# Nanobody mutations at the interface with a bacterial 8-oxo-dGTP diphosphatase

The target is a bacterial 8-oxo-dGTP diphosphatase.

Target sequence: MKPTLNVVAGIIWRNEHYLAVERPEGANMAGWWEFPGGKIEESETAEQALVRELQEELGITPQKFSFWQEVSHIYDDFTVQLHFYHVREFSGEVQALEQQKMEWIDPNHTVSLPFLPADIPIVEALHL

Starting nanobody, numbered sequentially along the chain: QVQLQESGGGLVQAGDSLRLSCAASGRTSGIVAMGWFRQAPGKEREFVAASASITFSADSVKGRFTISRNNAKNTVYLQMNSLKPEDTAVYYCVAVEELDTPSPDGDLYIEYWGQGTQVTVSS

This is the structural model for those sequences.
């Protein structure tokens, strides 16, 4: 049985734009862009992890959010499951609590940021 | 275990063109993206263009720079037209390998970087 790494990610909407964040200098893949989120801990549901990660990284609390889709990446010794949620309402003001760069993406425009390869299908699915 | 070899940099005048090349060698079967970043003196490194399942270009170079890739040769190219003094920088090739097994920290990718090639655009 292969171990599974479960990750949650939020597609956070404001004014019909979604939020992308840059991986910071010093991190793996620094300068590449992703959706905010992180690992789901063994004691958490995906929804609990989403709330925790968005509070820690951005200082917001999701209030109206729903599961969108799961993306699986299957490796020889490991499986990675990415759980994507639409976040349509949240409390708090978005802040770069990890000093990360952030951009609000207009899905009507061609994306000019280098998203992580695993996120490209999501970016394309969101493109209008 | 991927090595990147950049070429094509140099000194040119504003309005000129240059073509950068970057060839990957070694264990290349896991490469899922190749691209370019640049760094001007005293500035942060910035994204220029990348080729993965789609291509991306920074807004500052859109319409002037074109990225292309020859997968059979594991080579990425950056055609740079209408060069401006603001384009002066060291241009670094990057290649992204997707790991067969995620790292203990959950990392899915390894980045490889070239040594950089200087592009200088005089006015």

Every structure and every effect reported here comes from computational prediction, and none has been measured.

## CDR2 and CDR3 around the target's Ser112 and Met29

The first trial, A58Y in CDR2, is computed to be unfavorable. The alanine only grazes the target's Ser112, and the much larger tyrosine makes no more of that contact. Elsewhere, the binder's Glu98 stops packing against the target's Tyr75. The ring finds no new partner, although the contacts do not clearly explain the decline. The starting design remains the baseline.

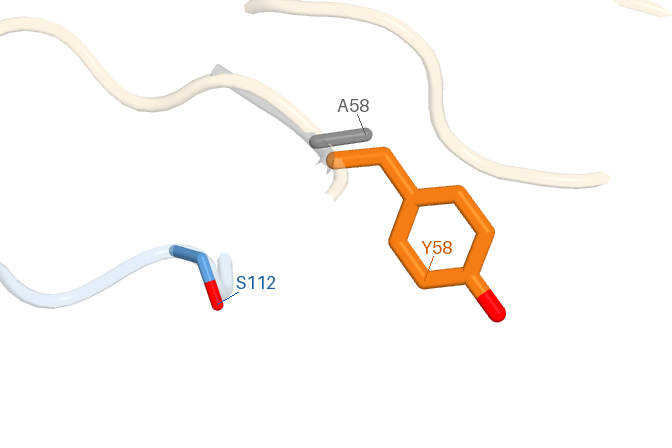
Close-up of A58Y near the target's Ser112, with the old side chain in gray, the new one in orange and target residues in blue. Only one of the repeated predictions is pictured each time, with dashes for its possible hydrogen bonds; some don't hold up in repeat predictions, and the text doesn't count them.

D107F, in CDR3, is computed to be neutral and is not kept. The aspartate rests against the target's Asn28, while the phenylalanine extends this packing to Arg23 and Met29. At the same time, the binder's Tyr109 loses its backbone hydrogen bond to the target's Asn28. The broader contact and the lost bond may offset one another.

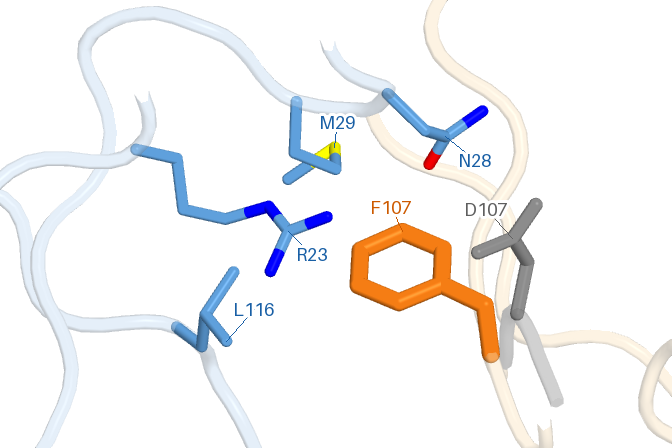
Close-up of D107F with the target's Arg23, Asn28, Met29 and Leu116.

An unfavorable result is computed for V96Y, so valine stays at this CDR3 position. Both side chains pack against the target's Met29 and Trp32, and tyrosine adds a hydrogen bond to Trp32. The surroundings rearrange, however. The binder's Ala33 and Ala50 replace Phe37 against that tryptophan, its Glu111 trades packing on the target's Met29 for a hydrogen bond to that residue's backbone, and its Ile54 leaves the target's Glu124. The ring is probably too large for a space that valine already fills.

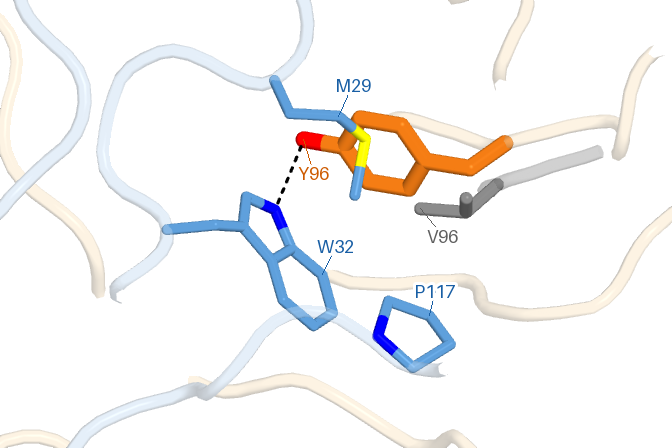
Close-up of V96Y with the target's Met29, Trp32 and Pro117.

## The middle of CDR3

G106D is computed to make no appreciable difference and is set aside. The glycine lightly brushes the target's Leu5 and Lys39. An aspartate might be expected to pair with the lysine, but it forms no lasting contact with the target. The binder's Thr101 gains packing against the target's Asp76, without evident benefit.

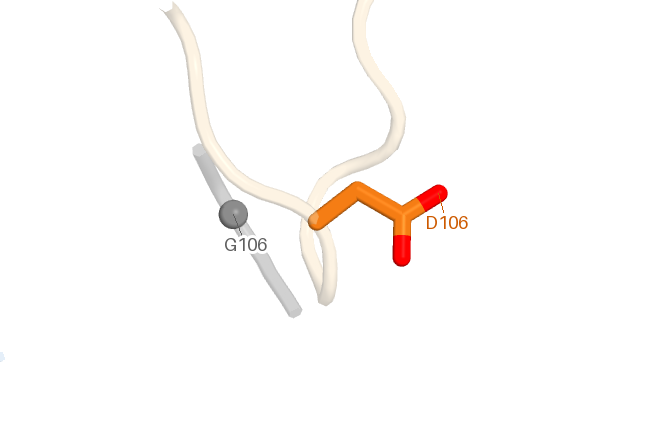
Close-up of G106D, with the old binder laid onto the new pose and no target residue near enough to be drawn.

At the same position, G106F is also computed to be neutral, and glycine is retained. The ring makes only glancing contact with the target's Lys39, while the binder's Thr101 now rests against the target's Asp77. Since an acid and an aromatic ring both substitute for glycine without consequence, the interface seems to ask little of position 106.

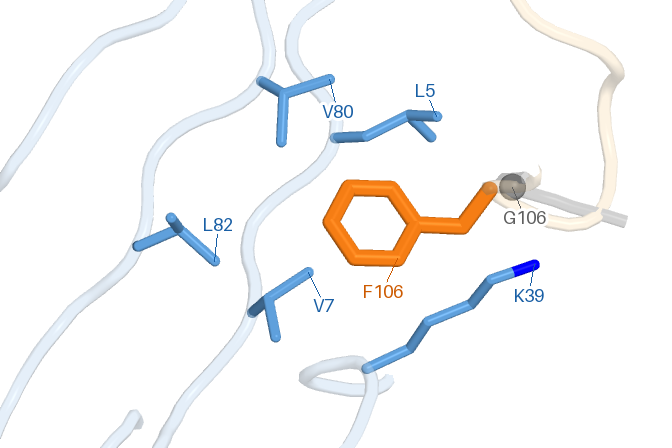
Close-up of G106F with the target's Leu5, Val7, Lys39, Val80 and Leu82.

## CDR2 and CDR3 around the target's Ser112, Pro117 and Tyr75

S57Y, in CDR2, is computed to be favorable and becomes part of the baseline. Serine and tyrosine alike make only marginal contact with the target's Ser112, so direct contacts do not account for the gain. The tyrosine may help to position the neighboring Phe56 of the binder, but this is conjecture.

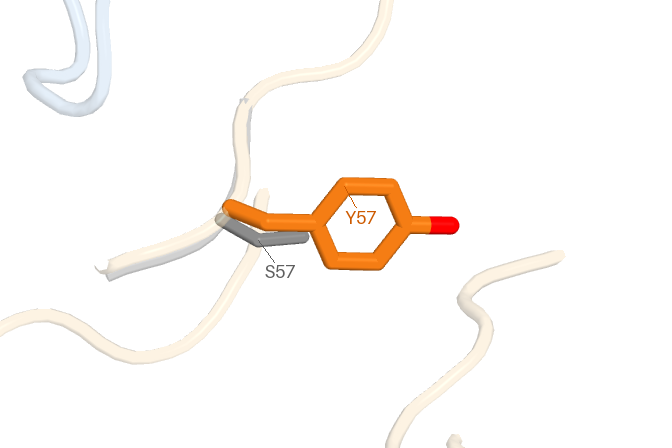
Close-up of S57Y, with no target residue near enough to be drawn.

The computed effect of Y109R is strongly unfavorable, and the mutation is rejected. In the baseline, this CDR3 tyrosine packs against the target's Met29, Leu116, Pro117 and Ala118. Its backbone forms a hydrogen bond with the target's Asn28, and its side chain forms another with the backbone of Ala118. With arginine, no reliable arrangement of the complex is predicted, so new contacts cannot be described. A flexible, charged side chain is presumably a poor substitute for a flat ring in these largely nonpolar surroundings.

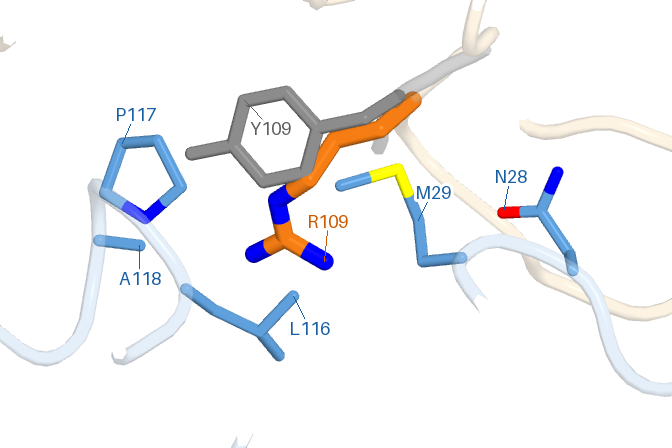
Close-up of Y109R with the target's Asn28, Met29, Leu116, Pro117 and Ala118.

E98I leaves the computed outcome essentially unchanged and is not adopted. In the current baseline, this CDR3 glutamate scarcely reaches the target's Tyr75, whereas isoleucine packs against it. The binder's Pro102 and Leu108 both lose their own packing with that tyrosine. Nonpolar contact therefore appears to pass from one part of the loop to another with no net gain.

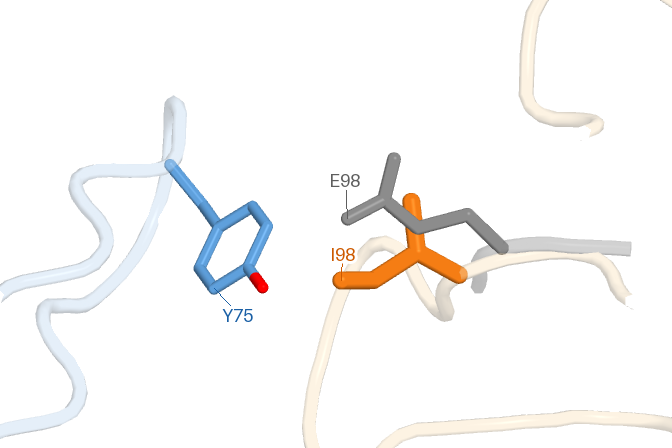
Close-up of E98I with the target's Tyr75.

For F56L, in CDR2, the computed effect is neutral, and phenylalanine stays. The ring lies against the target's Leu113, Pro114, Phe115 and Ile120, while the smaller leucine packs only against Val111. Elsewhere, the binder's Leu108 gains contact with the target's Phe78, and its Asp100 approaches the like-charged Asp76. Binder residues Phe37, Pro102 and Asp107 lose their respective contacts with the target's Gly31, Tyr75 and Arg23. These changes do not explain why the mutation is tolerated, though leucine does preserve the nonpolar character of the position.

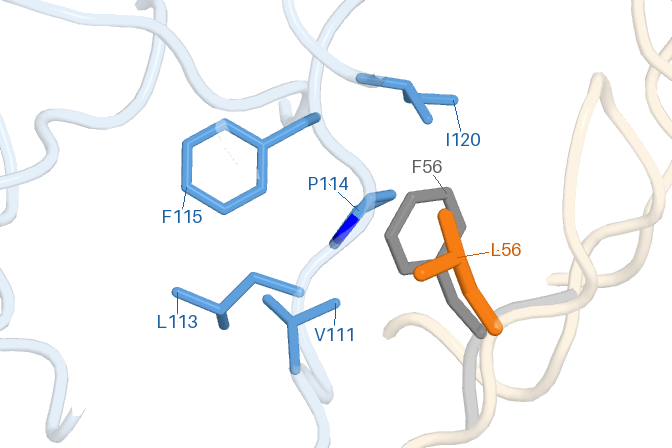
Close-up of F56L with the target's Val111, Leu113, Pro114, Phe115 and Ile120.

## The flanks of CDR3

E111Y is computed to be neither favorable nor unfavorable, so the baseline stands. The glutamate packs against the target's Met29 and forms hydrogen bonds with Trp32 and the backbone of Ala30. Tyrosine reproduces all of these and adds packing against Trp32, while the binder's Thr101 gains contact with the target's Phe78. The result suggests that a negative charge is not needed here.

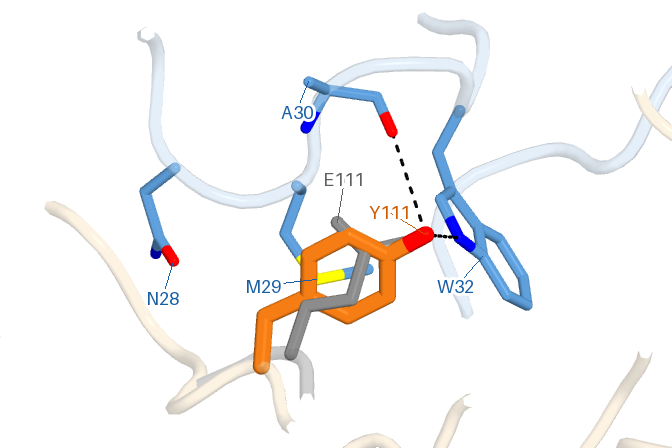
Close-up of E111Y with the target's Asn28, Met29, Ala30 and Trp32.

No meaningful change is computed for L99K, which is not carried forward. Leucine and lysine each sit at the fringe of the target's Tyr75. A position that accepts a charge in place of a hydrophobic side chain so readily is probably exposed to solvent.

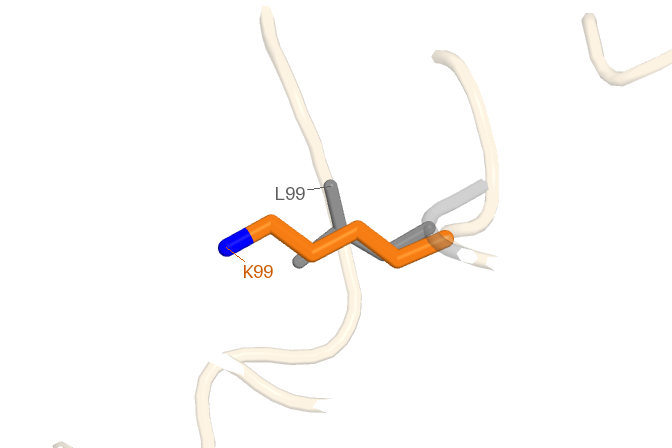
Close-up of L99K, with no target residue near enough to be drawn.

## Contacts along the target's Thr110 to Ala118

F56M is computed to be neutral and is not retained. Methionine keeps the phenylalanine's packing against the target's Pro114 and Ile120, gives up Leu113 and Phe115, and reaches Val111. In the binder's framework, Phe47 gains packing against the target's Ser112 and Leu113, and Lys62 forms a hydrogen bond with the target's Thr110. As with leucine, the binder's Phe37 leaves the target's Gly31, and its Asp107 loses a salt bridge to the target's Arg23. Together, the variants at position 56 suggest that this hydrophobic patch accepts several shapes and does not require a ring.

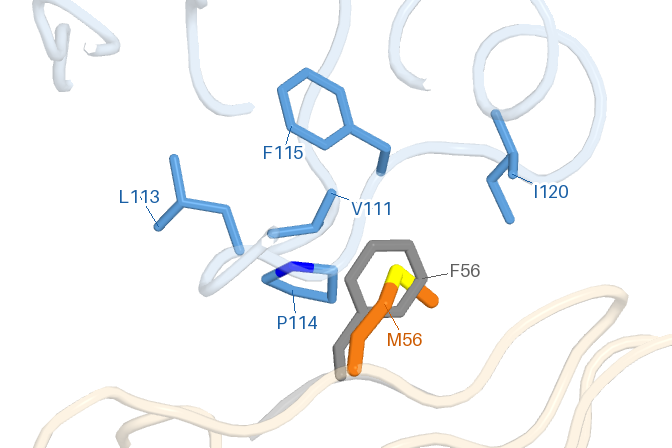
Close-up of F56M with the target's Val111, Leu113, Pro114, Phe115 and Ile120.

Y109H is computed to be unfavorable, and tyrosine is kept. Histidine preserves the backbone hydrogen bond to the target's Asn28 and the packing against Met29, Pro117 and Ala118. It loses the packing against Leu116 and the hydrogen bond to the backbone of Ala118, and a salt bridge gained between the binder's Arg45 and the target's Glu25 does not compensate. The smaller ring probably supplies part of what arginine cannot, while lacking the reach of tyrosine and its hydroxyl.

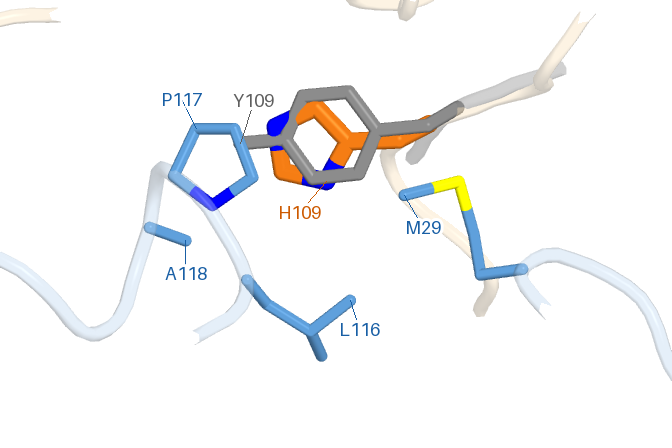
Close-up of Y109H with the target's Met29, Leu116, Pro117 and Ala118.

With D59G, in CDR2, the computed outcome stays level and the baseline is unchanged. Neither aspartate nor glycine does more than skim the target's Ser112. The binder's Tyr57 gains a backbone hydrogen bond to that serine, and its Arg45 pairs with the target's Glu25. The aspartate side chain appears dispensable, and the added polar contacts bring no clear advantage.

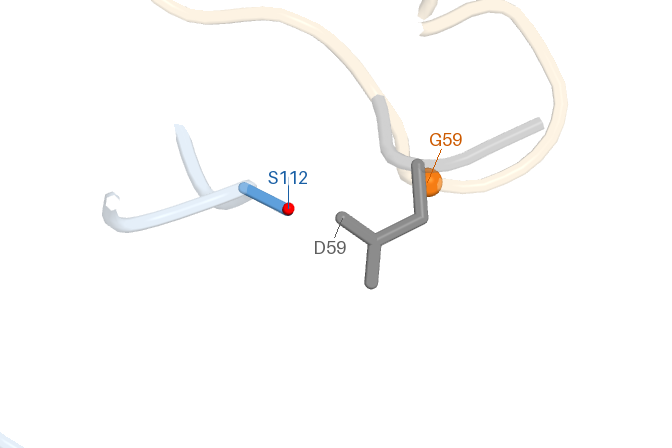
Close-up of D59G with the target's Ser112.

## The target's Asn28 loop, Glu124 helix and Asp77 edge

A favorable effect is computed for E111S, which joins S57Y in the baseline. Serine gives up the glutamate's hydrogen bonds to the target's Ala30 and Trp32 but still packs against Met29. It gains a hydrogen bond to the backbone of Met29, and its own backbone bonds to the target's Asn28, from which the binder's Asp107 withdraws. A short polar side chain may let the two main chains approach more closely than either glutamate or tyrosine allows.

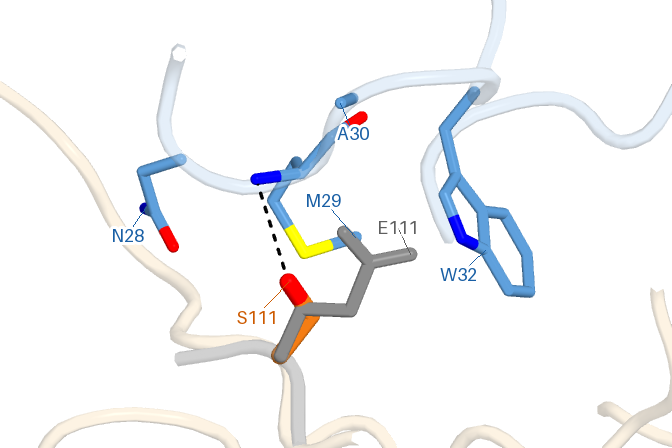
Close-up of E111S with the target's Asn28, Met29, Ala30 and Trp32.

I54H, in CDR2, is computed to be unfavorable and is discarded. Isoleucine packs against Ile120 and Glu124 on a target helix. Histidine remains against Glu124 and forms a hydrogen bond with it, but loses Ile120, while the binder's Phe56 comes away from the target's Val111, Leu113 and Pro114. A polar ring probably unsettles the hydrophobic face of CDR2 by more than an exposed hydrogen bond can repay.

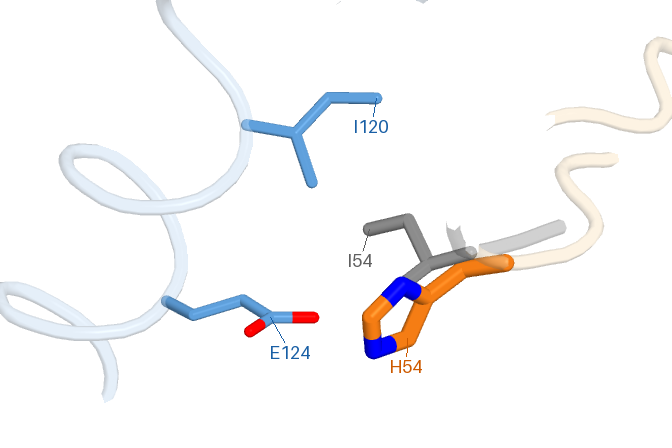
Close-up of I54H with the target's Ile120 and Glu124.

The trial of T101R, in CDR3, is computed to be neutral, and threonine remains. Threonine has no persistent partner on the target, whereas arginine forms a salt bridge with the target's Asp77. Such a pair at the rim of an interface competes with water and restricts a flexible side chain, which may be why it yields no net benefit.

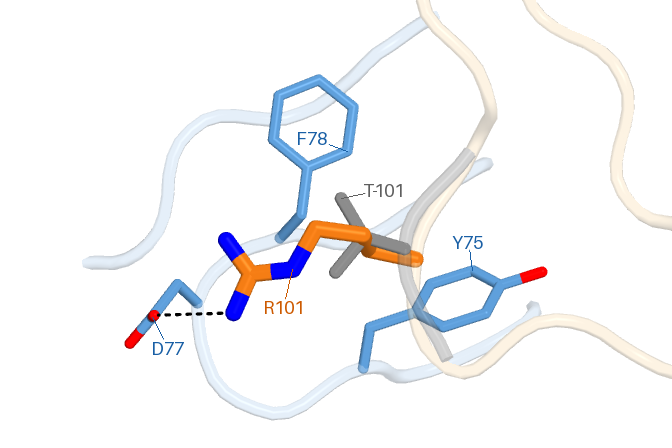
Close-up of T101R with the target's Tyr75, Asp77 and Phe78.

S111W is computed to be strongly unfavorable, so serine is retained. Tryptophan packs against the target's Trp32 and Leu116 but loses all of the serine's contacts with Asn28 and Met29. The disturbance spreads along CDR3, where Val96 leaves the target's Met29, and Pro104 and Tyr109 lose their backbone hydrogen bonds to the target's Lys39 and Asn28, respectively. The binder's Ala33 and Ala50 meet the target's Trp32, and its Asp100 nears the like-charged Asp76. Because tyrosine is tolerated in place of glutamate, an aromatic ring as such is unlikely to be the problem. The wider indole seems instead to displace CDR3 from the target's loop.

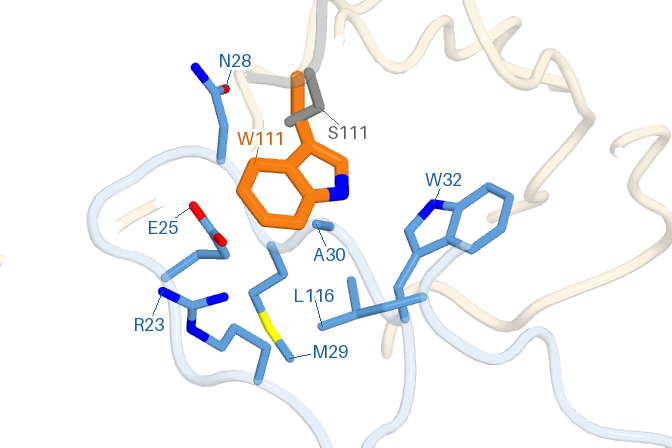
Close-up of S111W with the target's Arg23, Glu25, Asn28, Met29, Ala30, Trp32 and Leu116.

## The complex as a whole

The best design carries S57Y+E111S. Relative to the starting nanobody it is computed to be strongly favorable, and its interface is predicted with confidence.

Its sequence is: QVQLQESGGGLVQAGDSLRLSCAASGRTSGIVAMGWFRQAPGKEREFVAASASITFYADSVKGRFTISRNNAKNTVYLQMNSLKPEDTAVYYCVAVEELDTPSPDGDLYISYWGQGTQVTVSS

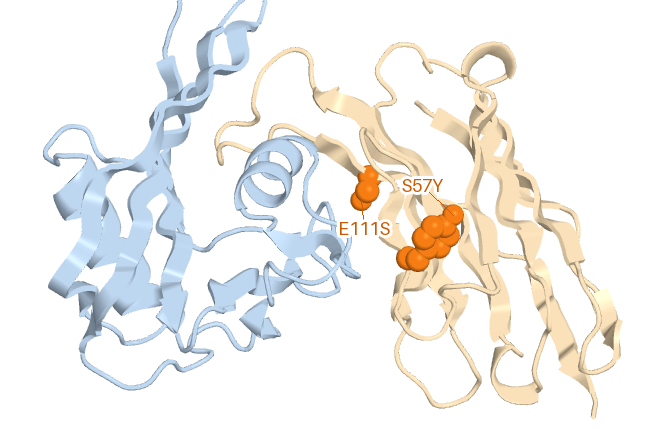
The whole final complex, with the target in pale blue, the binder in pale orange and the side chains changed by S57Y+E111S as orange spheres.

## What the target asks of a binder

The predictions favor a CDR3 that fits closely against the target's Asn28 and Met29. At binder position 109 they favor tyrosine, whose ring lies against the target's Met29, Pro117 and Ala118 and whose hydroxyl can reach the backbone of Ala118. Position 111 does best with a small polar serine that forms hydrogen bonds with the Asn28 loop, and position 96 with a compact valine against the target's Met29 and Trp32.

In CDR2, the predictions favor nonpolar side chains facing the target's Pro114 and Ile120, with isoleucine at position 54 and phenylalanine, methionine or leucine at 56. Tyrosine is preferred to serine at 57, for reasons the contacts leave open. The binder's Val32, Phe37, Glu44 and Phe47 also meet the target, as do Pro102, Pro104 and Leu108 in CDR3, but their preferences are untested. Positions 59, 98, 99, 101, 106 and 107 tolerate the substitutions tried without gaining from them.

The changes to avoid, according to the predictions, are arginine or histidine at 109, tryptophan at 111, tyrosine at 96 or 58, and histidine at 54. An extra ring, hydrogen bond or salt bridge is not enough in itself, and the computed interface fares best when the close fit at the target's Met29 and the nonpolar contact at its Ile120 are both preserved.